# Recognition of a PIN-domain protein by a helical minibinder

The target is a predicted nucleic acid-binding protein containing a PIN domain, from an unclassified Candidatus Kentron. The sequence shown may be only one domain of it.

Target sequence: MKQICIDTHLLIWGVQGHASAGQEEMVPRTKTFFQDCRKSKLRVMVPSIVVGEFLMGIEINDHVDTVKRLQNSFILQPYDSLAAVVFARLWRERKESGLLESIRSESPPVTRSESKADAMIVATAIAAKAGIIYSHDMGLKKFADKDISVIEMPRKEYQVNAPLQYPPAQ

The 86-residue starting binder: GKKKRKKLLKYAIEVQIFKILSEDDPSPRQKKIFKGLVAMLQNLDDPKKAAEKIKELGLTKEEVLKALNEYKKEHEKEFKEYEKSQ

This is the structural model for those sequences.
Amino acid sequence: MKQICIDTHLLIWGVQGHASAGQEEMVPRTKTFFQDCRKSKLRVMVPSIVVGEFLMGIEINDHVDTVKRLQNSFILQPYDSLAAVVFARLWRERKESGLLESIRSESPPVTRSESKADAMIVATAIAAKAGIIYSHDMGLKKFADKDISVIEMPRKEYQVNAPLQYPPAQ
Amino acid sequence: GKKKRKKLLKYAIEVQIFKILSEDDPSPRQKKIFKGLVAMLQNLDDPKKAAEKIKELGLTKEEVLKALNEYKKEHEKEFKEYEKSQ
């Protein structure tokens, strides 16, 4: 488990340096996270569908140079036949369990096209044996379910003098 | 209060998951603790469900919390330096 997977938002924040209004803090947070990954020699993989989604926001004349920049920092993971088999199994399971319908009924709703993109990300990560997916996307987290963990980038804040405990249940 | 304790637990779990993922050759016990930490993170509002999933791994919730607090102590300098940078 020496590699992790990331989603498109982490590239937008950490490579492009862009953020939606109210998310400006995500830029330095993601850049720090990538620095921590490099220091720890943790391999960071980017699924090919994520590369494609990222490039959709980049001028075509800059695509080759952008891909070279990504290759210097990340493992660009192709969508292969193993990923396709995993995708097909996950999609059928999510459809049969009713999870896919539940995700599409969320507020805000996740479209079928967005769920397919999430499925391809999850399938690529599983096929490439990523230990975890780092993402702040709720739709991706819900689609991943129990097959691979999706967690947010760490924040290193704690109270020094108290043991960590569960809060009381609600 | 209660929300602050949950937030601190969440952050500590996330940091320790990252540290275990960064290990060159994690032990079988570290791999179990990793899975236990993920179960806790996924069930921060439901300690009973977290305990059930951790028991399936052959651990107790108390063992995972103890390991988390031991990691916190061993890496206290890193935690304090991060706090100062915030």
């Amino acid at each position: 488990m020496k590699q992790i997977c990331i989603d498109t938002h982490l590239l937008i924040w950490g490579v492009q340096g862009h953020a939606s209004a109210g998310q400006e803090e995500m830029v330095p947070r993601t850049k720090t996270f990538f620095q921590d990954c490099r220091k720890s020699k943790l391999r960071v993989m980017v699924p090919s569908i994520v590369v494609g989604e990222f490039l959709m926001g980049i001028e075509i004349n800059d695509h080759v140079d952008t891909v070279k920049r990504l290759q210097n920092s990340f493992i660009l993971q192709p969508y292969d036949s193993l990923a396709a088999v995993v995708f097909a199994r996950l999609w059928r399971e999510r459809k049969e369990s009713g999870l896919l319908e539940s995700i599409r009924s969320e507020s805000p709703p996740v479209t079928r096209s967005e769920s397919k993109a999430d499925a391809m990300i999850v399938a690529t990560a599983i096929a490439a044996k990523a230990g975890i997916i780092y993402s702040h996307d709720m739709g991706l987290k819900k689609f991943a379910d129990k097959d691979i963990s999706v967690i947010e980038m760490p924040r290193k804040e704690y109270q020094v003098n108290a043991p960590l405990q569960y809060p009381p249940a609600q | 209060g209660k929300k602050k304790r949950k937030k601190l637990l969440k952050y500590a779990i996330e940091v320790q998951i990252f540290k275990i993922l960064s290990e060159d050759d994690p032990s079988p016990r570290q791999k179990k603790i990793f899975k236990g930490l993920v179960a806790m993170l996924q069930n921060l509002d439901d300690p009973k469900k977290a305990a059930e999933k951790i028991k399936e791994l052959g651990l107790t919730k108390e063992e995972v919390l103890k390991a988390l607090n031991e990691y916190k102590k061993e890496h206290e300098k890193e935690f304090k330096e991060y706090e100062k940078s915030q």

The site combines a helix bearing Phe33, Asp36, Cys37 and Ser40 with the strand residues Ile4, Ile132 and Tyr134. Around them lie the target's N-terminus and a long loop that includes Ile151, Pro154 and Arg155.

All structures and binding effects here are predicted by computation, not measured. Each candidate makes replacements in the parent sequence, the best binder up to that point, and is compared with it.

## 1. Glu23 to Gln, Leu65 to Pro

Binder Glu23 grazes target Lys2, while Leu65 brushes target Leu164 and Tyr166. The computed result is essentially unaltered binding, and the parent stays. In a shifted pose, Gln23 makes a backbone hydrogen bond to Lys2 and Pro65 has no stable partner. Proline usually disrupts helices, so its tolerance suggests that this part of helix 4 contributes little.

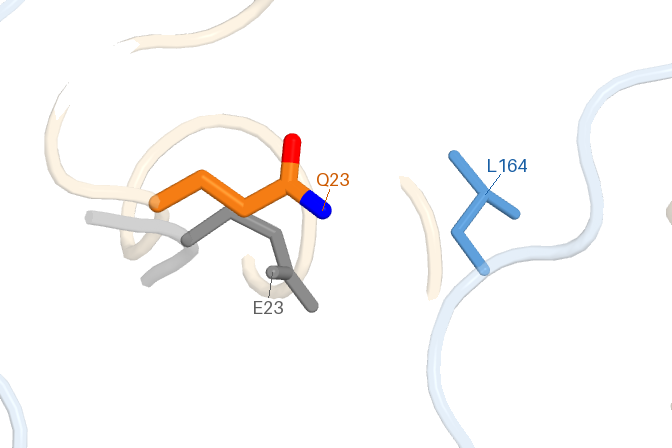
Glu23 to Gln, with the old binder overlaid on the new pose and target Leu164 drawn; in close-ups, old side chains are gray, new ones orange and target residues blue. Each close-up shows one of several predicted models, with close polar atoms joined by dashes; the text goes by what most predictions agree on, which may be fewer bonds.

## 2. Ala12 to Arg, Phe18 to Arg

Binder Ala12 touches target Leu164, and Phe18 rests against target Phe33, Asp36, Cys37 and Leu42. In predicted binding, the pair is a long step backward. No reliable pose emerges. Both replacements put charge against largely nonpolar surfaces, a plausible cause.

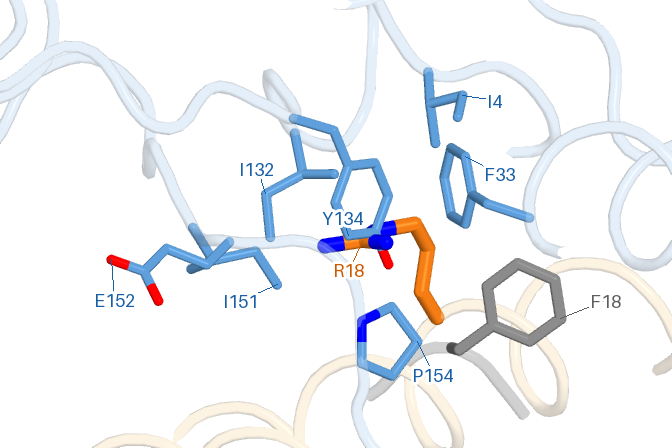
Phe18 to Arg, overlaid on the earlier pose near target Phe33, Tyr134 and Ile151.

## 3. Leu65 to Thr, Asn69 to Phe

Binder Leu65 lies at the fringe, while Asn69 touches target Pro163 and hydrogen-bonds to the Leu164 backbone. The model expects binding to hold, and the parent stays. The pose shifts and neither new residue keeps a contact, again suggesting that helix 4's hold on the target's tail is dispensable.

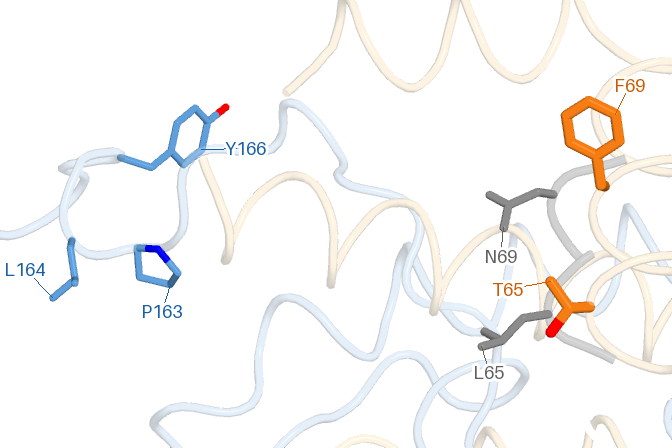
Asn69 to Phe and Leu65 to Thr beside target Pro163, Leu164 and Tyr166.

## 4. Lys10 to Arg, Ser85 to Ala

Binder Lys10 forms a salt bridge with target Glu152, and Ser85 has no lasting contact. Predicted binding improves, and this candidate becomes the parent. Neither new residue holds the target steadily, but the binder resettles. Its Leu21 gains target Met1 and a backbone hydrogen bond with Lys2, and its Phe18 reaches target Ser40. The new seating may outweigh the lost salt bridge.

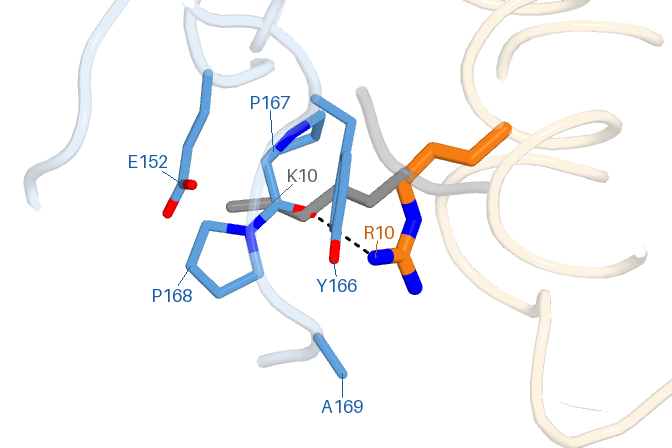
Lys10 to Arg, with target Glu152, Tyr166 and Pro167.

## 5. Val15 to Tyr, Phe18 to Met, Phe34 to Leu

Binder Val15 now lacks a steady partner, Phe18 covers the patch around target Phe33, and Phe34 touches target Met1 and Ile132. If tested, this candidate is expected to come out ahead, and all three replacements are carried forward.

Tyr15 hydrogen-bonds to target Asp36 and lies against Pro154 and Lys156. Met18 keeps target Phe33, Asp36 and Cys37 and adds Pro154, while Leu34 retains only Met1. A tyrosine that spans helix and loop, beside a flexible methionine, may fit the site better, although no single replacement can be credited.

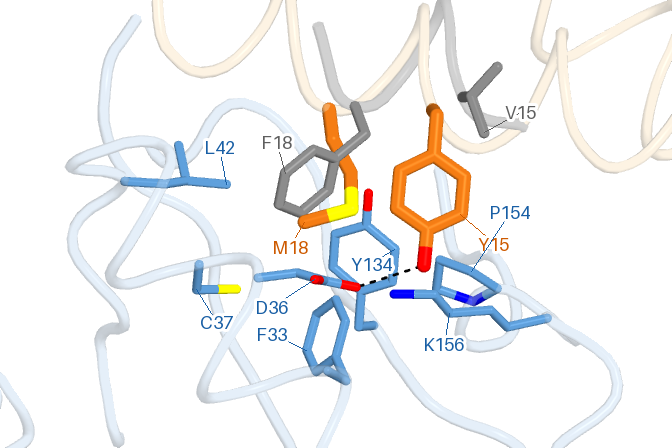
Phe18 to Met and Val15 to Tyr among target Phe33, Asp36, Cys37 and Pro154.

## 6. Tyr11 to Ala, Ile17 to Asn, Leu41 to Ala

Binder Tyr11 skims target Lys156, while Ile17 and Leu41 both press on target Ile151. The computation gives much weaker binding, with no dependable pose. Making one partner of Ile151 polar and shortening the other probably dismantles a hydrophobic contact.

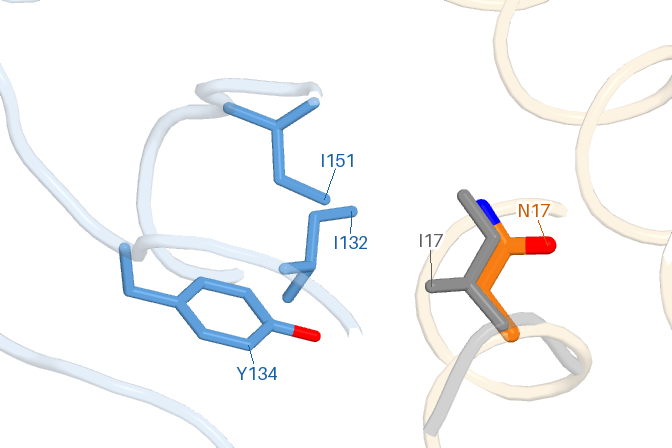
Ile17 to Asn, overlaid on the earlier pose near target Ile132, Tyr134 and Ile151.

## 7. Lys7 to Met, Glu23 to Ser, Gln86 to Asn

Binder Lys7 grazes target Glu157, Gln86 rests on it, and Glu23 pairs backbones with target Met1. For predicted binding, this is a major setback. Met7 still grazes Glu157, but Asn86 lets go and Ser23 loses the backbone bond. As the pose shifts, binder Glu14 and Tyr15 lose their hydrogen bonds to target Arg155 and Asp36, which may explain the severity.

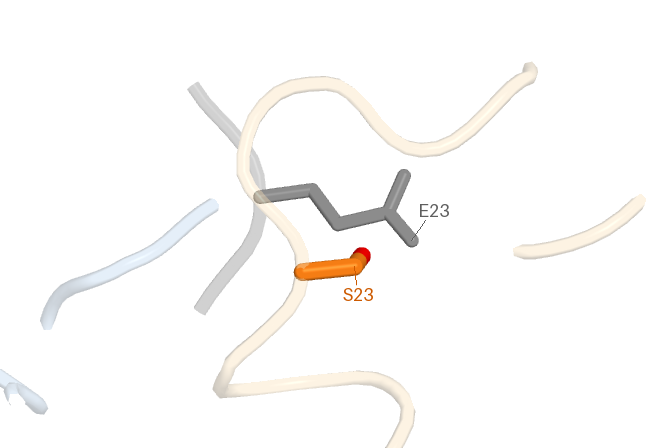
Glu23 to Ser, with no target residue near enough to draw.

## 8. Glu14 to Ala, Tyr15 to Arg

Binder Glu14 touches target Pro154 and hydrogen-bonds to the Arg155 backbone, while Tyr15 links target Asp36 to the loop. The model expects binding to fall sharply. In a shifted pose, Ala14 keeps only Pro154 and Arg15 forms a salt bridge with Asp36. That ion pair apparently cannot repay the lost ring packing and hydrogen bonds.

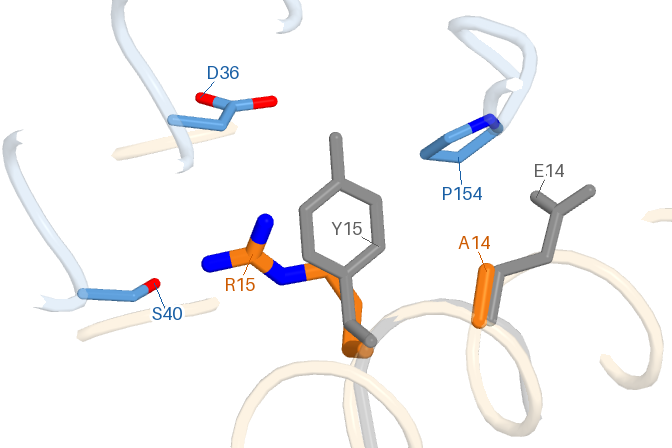
Tyr15 to Arg and Glu14 to Ala near target Asp36, Ser40 and Pro154, with the old binder overlaid on the new pose.

## 9. Glu23 to Arg, Tyr82 to Thr

Binder Glu23 has its backbone bond to target Met1, and Tyr82 leans on target Lys156. Predicted binding deteriorates. Arg23 only brushes target Met1 and Lys2, Thr82 loses contact, and binder Tyr15 releases target Asp36 and Pro154. A positive charge near Lys2 may be unwelcome, but the causes cannot be separated.

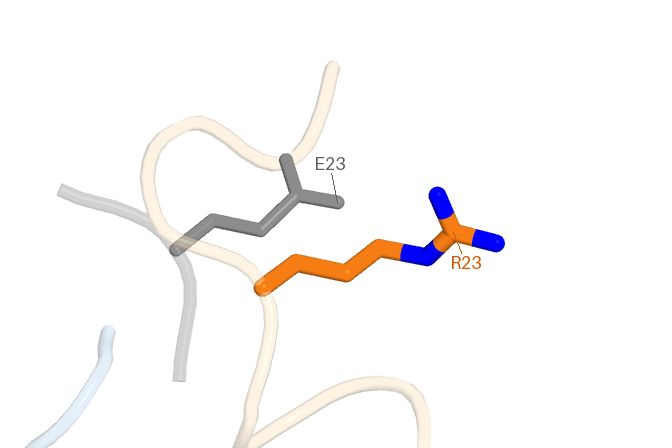
Glu23 to Arg, with no target residue within drawing range.

## 10. Arg10 to Glu, Leu34 to Met

Binder Arg10 now lies against target Arg155 despite their like charges, and Leu34 touches target Met1. In a test, this candidate is predicted to finish far behind its parent. The pose shifts, with Glu10 forming a salt bridge to Arg155 and Met34 keeping Met1. These seemingly favorable contacts do not explain the loss.

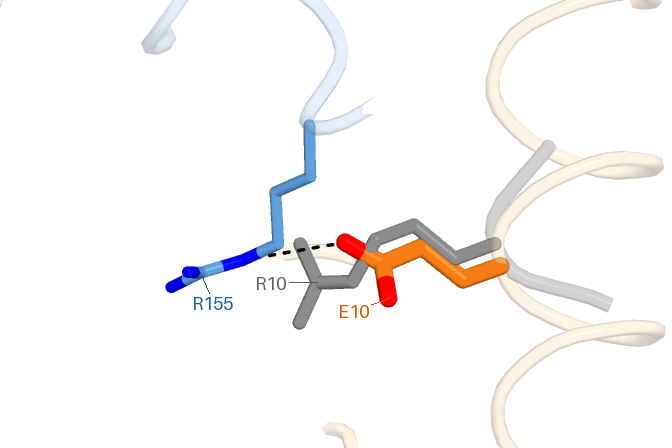
Arg10 to Glu beside target Arg155.

## 11. Ile17 to Val, Leu21 to Tyr, Ser22 to Gly

Binder Ile17 meets target Ile151, and Ser22 meets target Ser40. Leu21 sits among target Ile4, Leu42, Gly131, Ile132 and Tyr134. Computed binding is far weaker, and no trustworthy pose is found. Tyrosine may crowd the pocket, valine may fall short of Ile151, and glycine may loosen the helix.

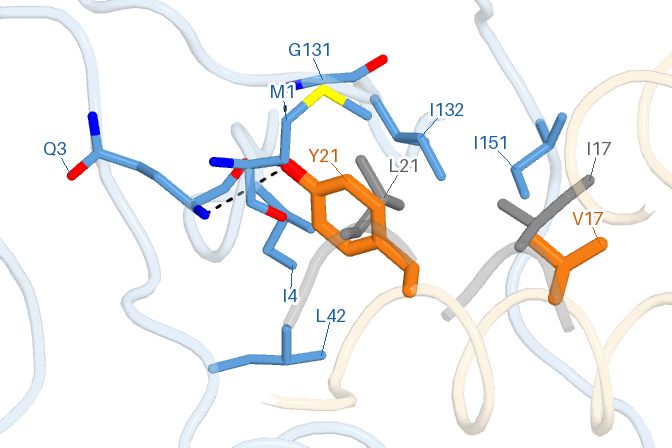
Leu21 to Tyr and Ile17 to Val, with target Ile4, Leu42, Ile132 and Ile151.

## 12. Lys31 to Pro, Val38 to Ile

Binder Lys31 rests on target Met1, and Val38 lightly touches target Ile132, Ser149 and Ile151. The pair is a large step backward in predicted binding. Ile38 sits more firmly against both isoleucines, but Pro31 hardly reaches Met1, the pose moves, and binder Tyr15 loses target Asp36. Proline distorting helix 2, or added bulk displacing the binder, could be responsible.

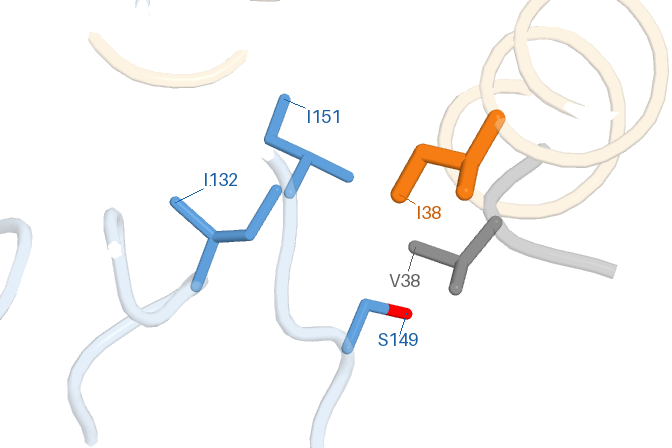
Val38 to Ile beside target Ile132, Ser149 and Ile151.

## 13. Met18 to Gln, Asp24 to Lys

Binder Met18 occupies the patch around target Phe33. Asp24 forms a salt bridge with target Lys2 and a backbone bond with Met1. The model expects a steep fall in binding and cannot place the binder with confidence. Glutamine probably suits the nonpolar patch poorly, and lysine would turn attraction to Lys2 into repulsion.

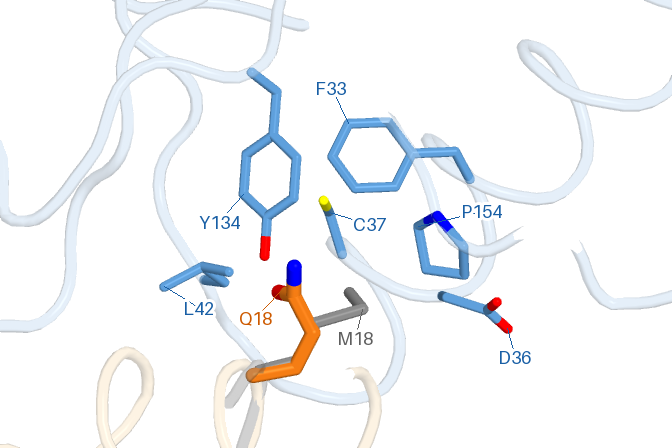
Met18 to Gln, overlaid on the earlier pose near target Phe33, Asp36 and Cys37.

## 14. Gln16 to Lys, Lys19 to Gln

Neither Gln16 nor Lys19, both on binder helix 1, has a persistent target contact. Predicted binding improves, and this candidate becomes the parent. The new residues also stay clear of the target. Binder Ser22 takes over target Leu42 from Leu21, and Val38 settles against target Ser149. Moving the charge may adjust the helix indirectly, but the contacts give no clear explanation.

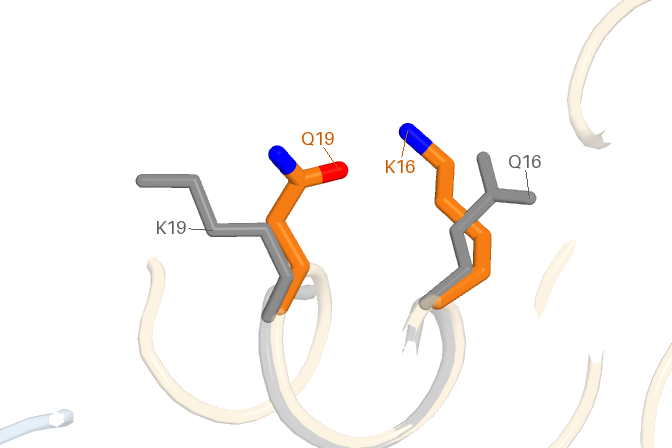
Gln16 to Lys and Lys19 to Gln, with no target residue close enough to show.

## 15. Ile17 to Leu, Gln86 to Lys

Binder Ile17 lies against target Ile151, and Gln86 just reaches target Glu157. If tested, the pair is expected to trail the parent by a wide margin. Leu17 only skims Ile151, Lys86 has no partner, and binder Asp24 loses its packing against target Lys2. Since leucine is also hydrophobic, side-chain shape may matter at position 17.

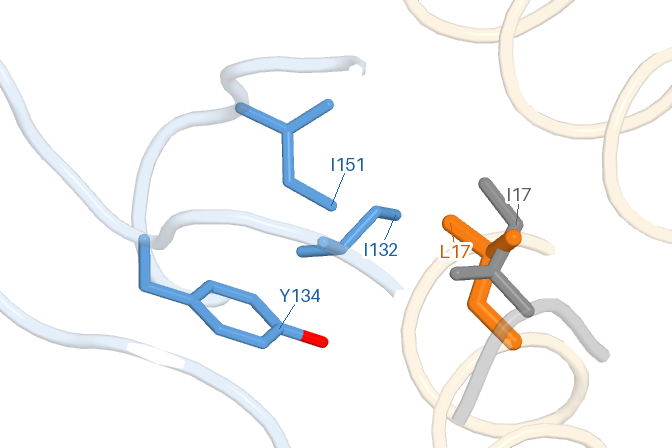
Ile17 to Leu near target Ile132, Tyr134 and Ile151.

## 16. Tyr15 to Gln, Gln42 to Met, Tyr82 to Gln

Binder Tyr15 holds target Asp36 and Pro154, Gln42 hydrogen-bonds to the target's Val150 backbone, and Tyr82 grazes target Arg155. The computed outcome is much weaker binding. Met42 touches target Lys141, while Gln15 and Gln82 merely brush target Lys156 and Glu157, respectively. Losing the ring and the hydrogen bonds is the likely cost.

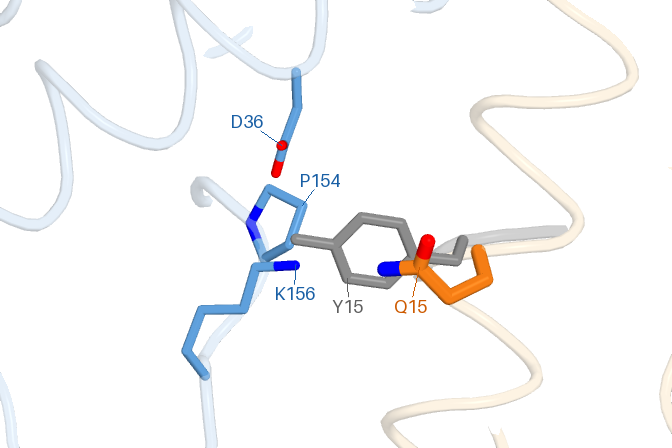
Tyr15 to Gln, with target Asp36, Pro154 and Lys156.

## 17. Leu21 to Phe, Val38 to Leu, Gln42 to Glu

Binder Leu21 fills its pocket, Val38 touches target Ser149 and Ile151, and Gln42 bonds to target Val150. Predicted binding takes a large step backward. The pose shifts, Phe21 loses target Tyr134, and Leu38 loses Ile151. Glu42 trades the backbone bond for a salt bridge with target Lys141. The larger side chains may prevent close seating.

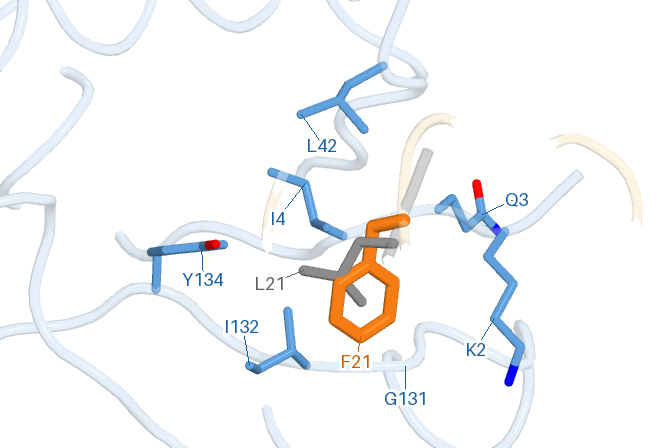
Leu21 to Phe among target Ile4, Gly131, Ile132 and Tyr134.

## 18. Glu14 to Arg, Glu23 to Pro

Binder Glu14 touches target Pro154 and bonds to the Arg155 backbone, while Glu23 pairs with target Met1. The model expects binding to plunge, and no credible pose remains. Arginine probably cannot reproduce glutamate's hydrogen bond and may repel Arg155, while proline restricts the backbone and lacks an amide hydrogen.

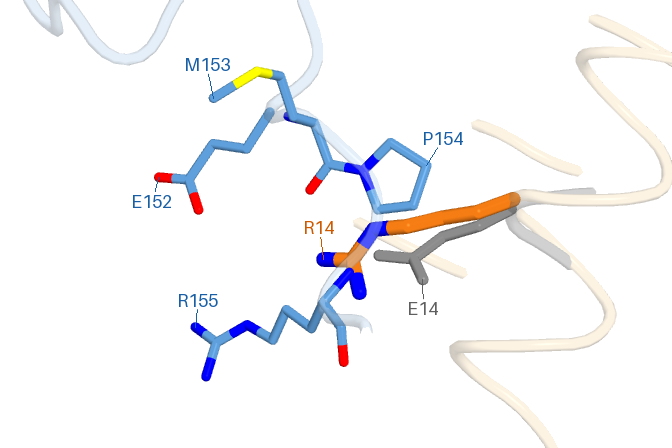
Glu14 to Arg, overlaid on the earlier pose near target Glu152, Pro154 and Arg155.

## The resulting design

Candidate 14 is the best overall. It carries Arg10, Tyr15, Lys16, Met18, Gln19, Leu34 and Ala85, has a confidently modelled interface, and is predicted to bind far better than the starting design.

Final sequence: GKKKRKKLLRYAIEYKIMQILSEDDPSPRQKKILKGLVAMLQNLDDPKKAAEKIKELGLTKEEVLKALNEYKKEHEKEFKEYEKAQ

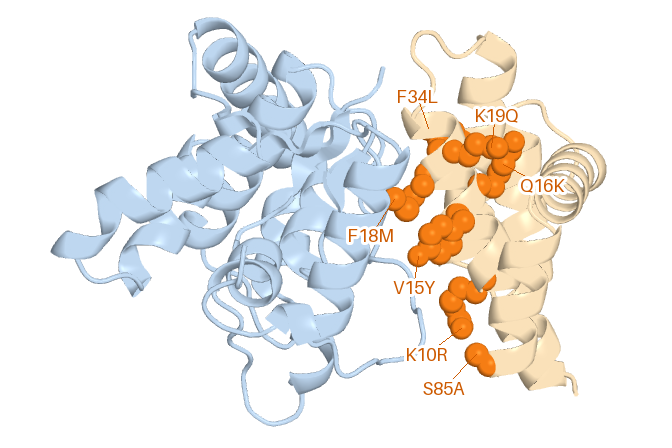
The final complex, with the target pale blue, the binder pale orange and side chains that differ from the start as orange spheres.

## What the target wants

Because the replacements come in groups, preferences at single positions are inferences. The predictions favor a hydrophobic face on binder helix 1: Ile17 against target Ile151, methionine or phenylalanine at 18 against target Phe33 and Cys37, and Leu21 among target Ile4, Ile132 and Tyr134. From helix 2, compact Val38 and Leu41 also cover Ile151.

Around this core, they favor specific polar contacts. Binder Tyr15 bonds to target Asp36 while resting on Pro154, and Glu14 and Gln42 bond to the target backbone at Arg155 and Val150. Binder Glu23 and Asp24 hold the target's N-terminus, with Asp24 matching the charge of Lys2. Binder Arg10 lies against target Arg155, whereas helix 4 appears dispensable for contact.

The predictions disfavor polar residues at binder positions 17 and 18, reshaping Ile17, aromatic rings at 21, added bulk at 38 and positive charge at 14, 23 or 24. A new salt bridge is no guarantee of progress, since those made from positions 10, 15 and 42 all accompany much weaker predicted binding.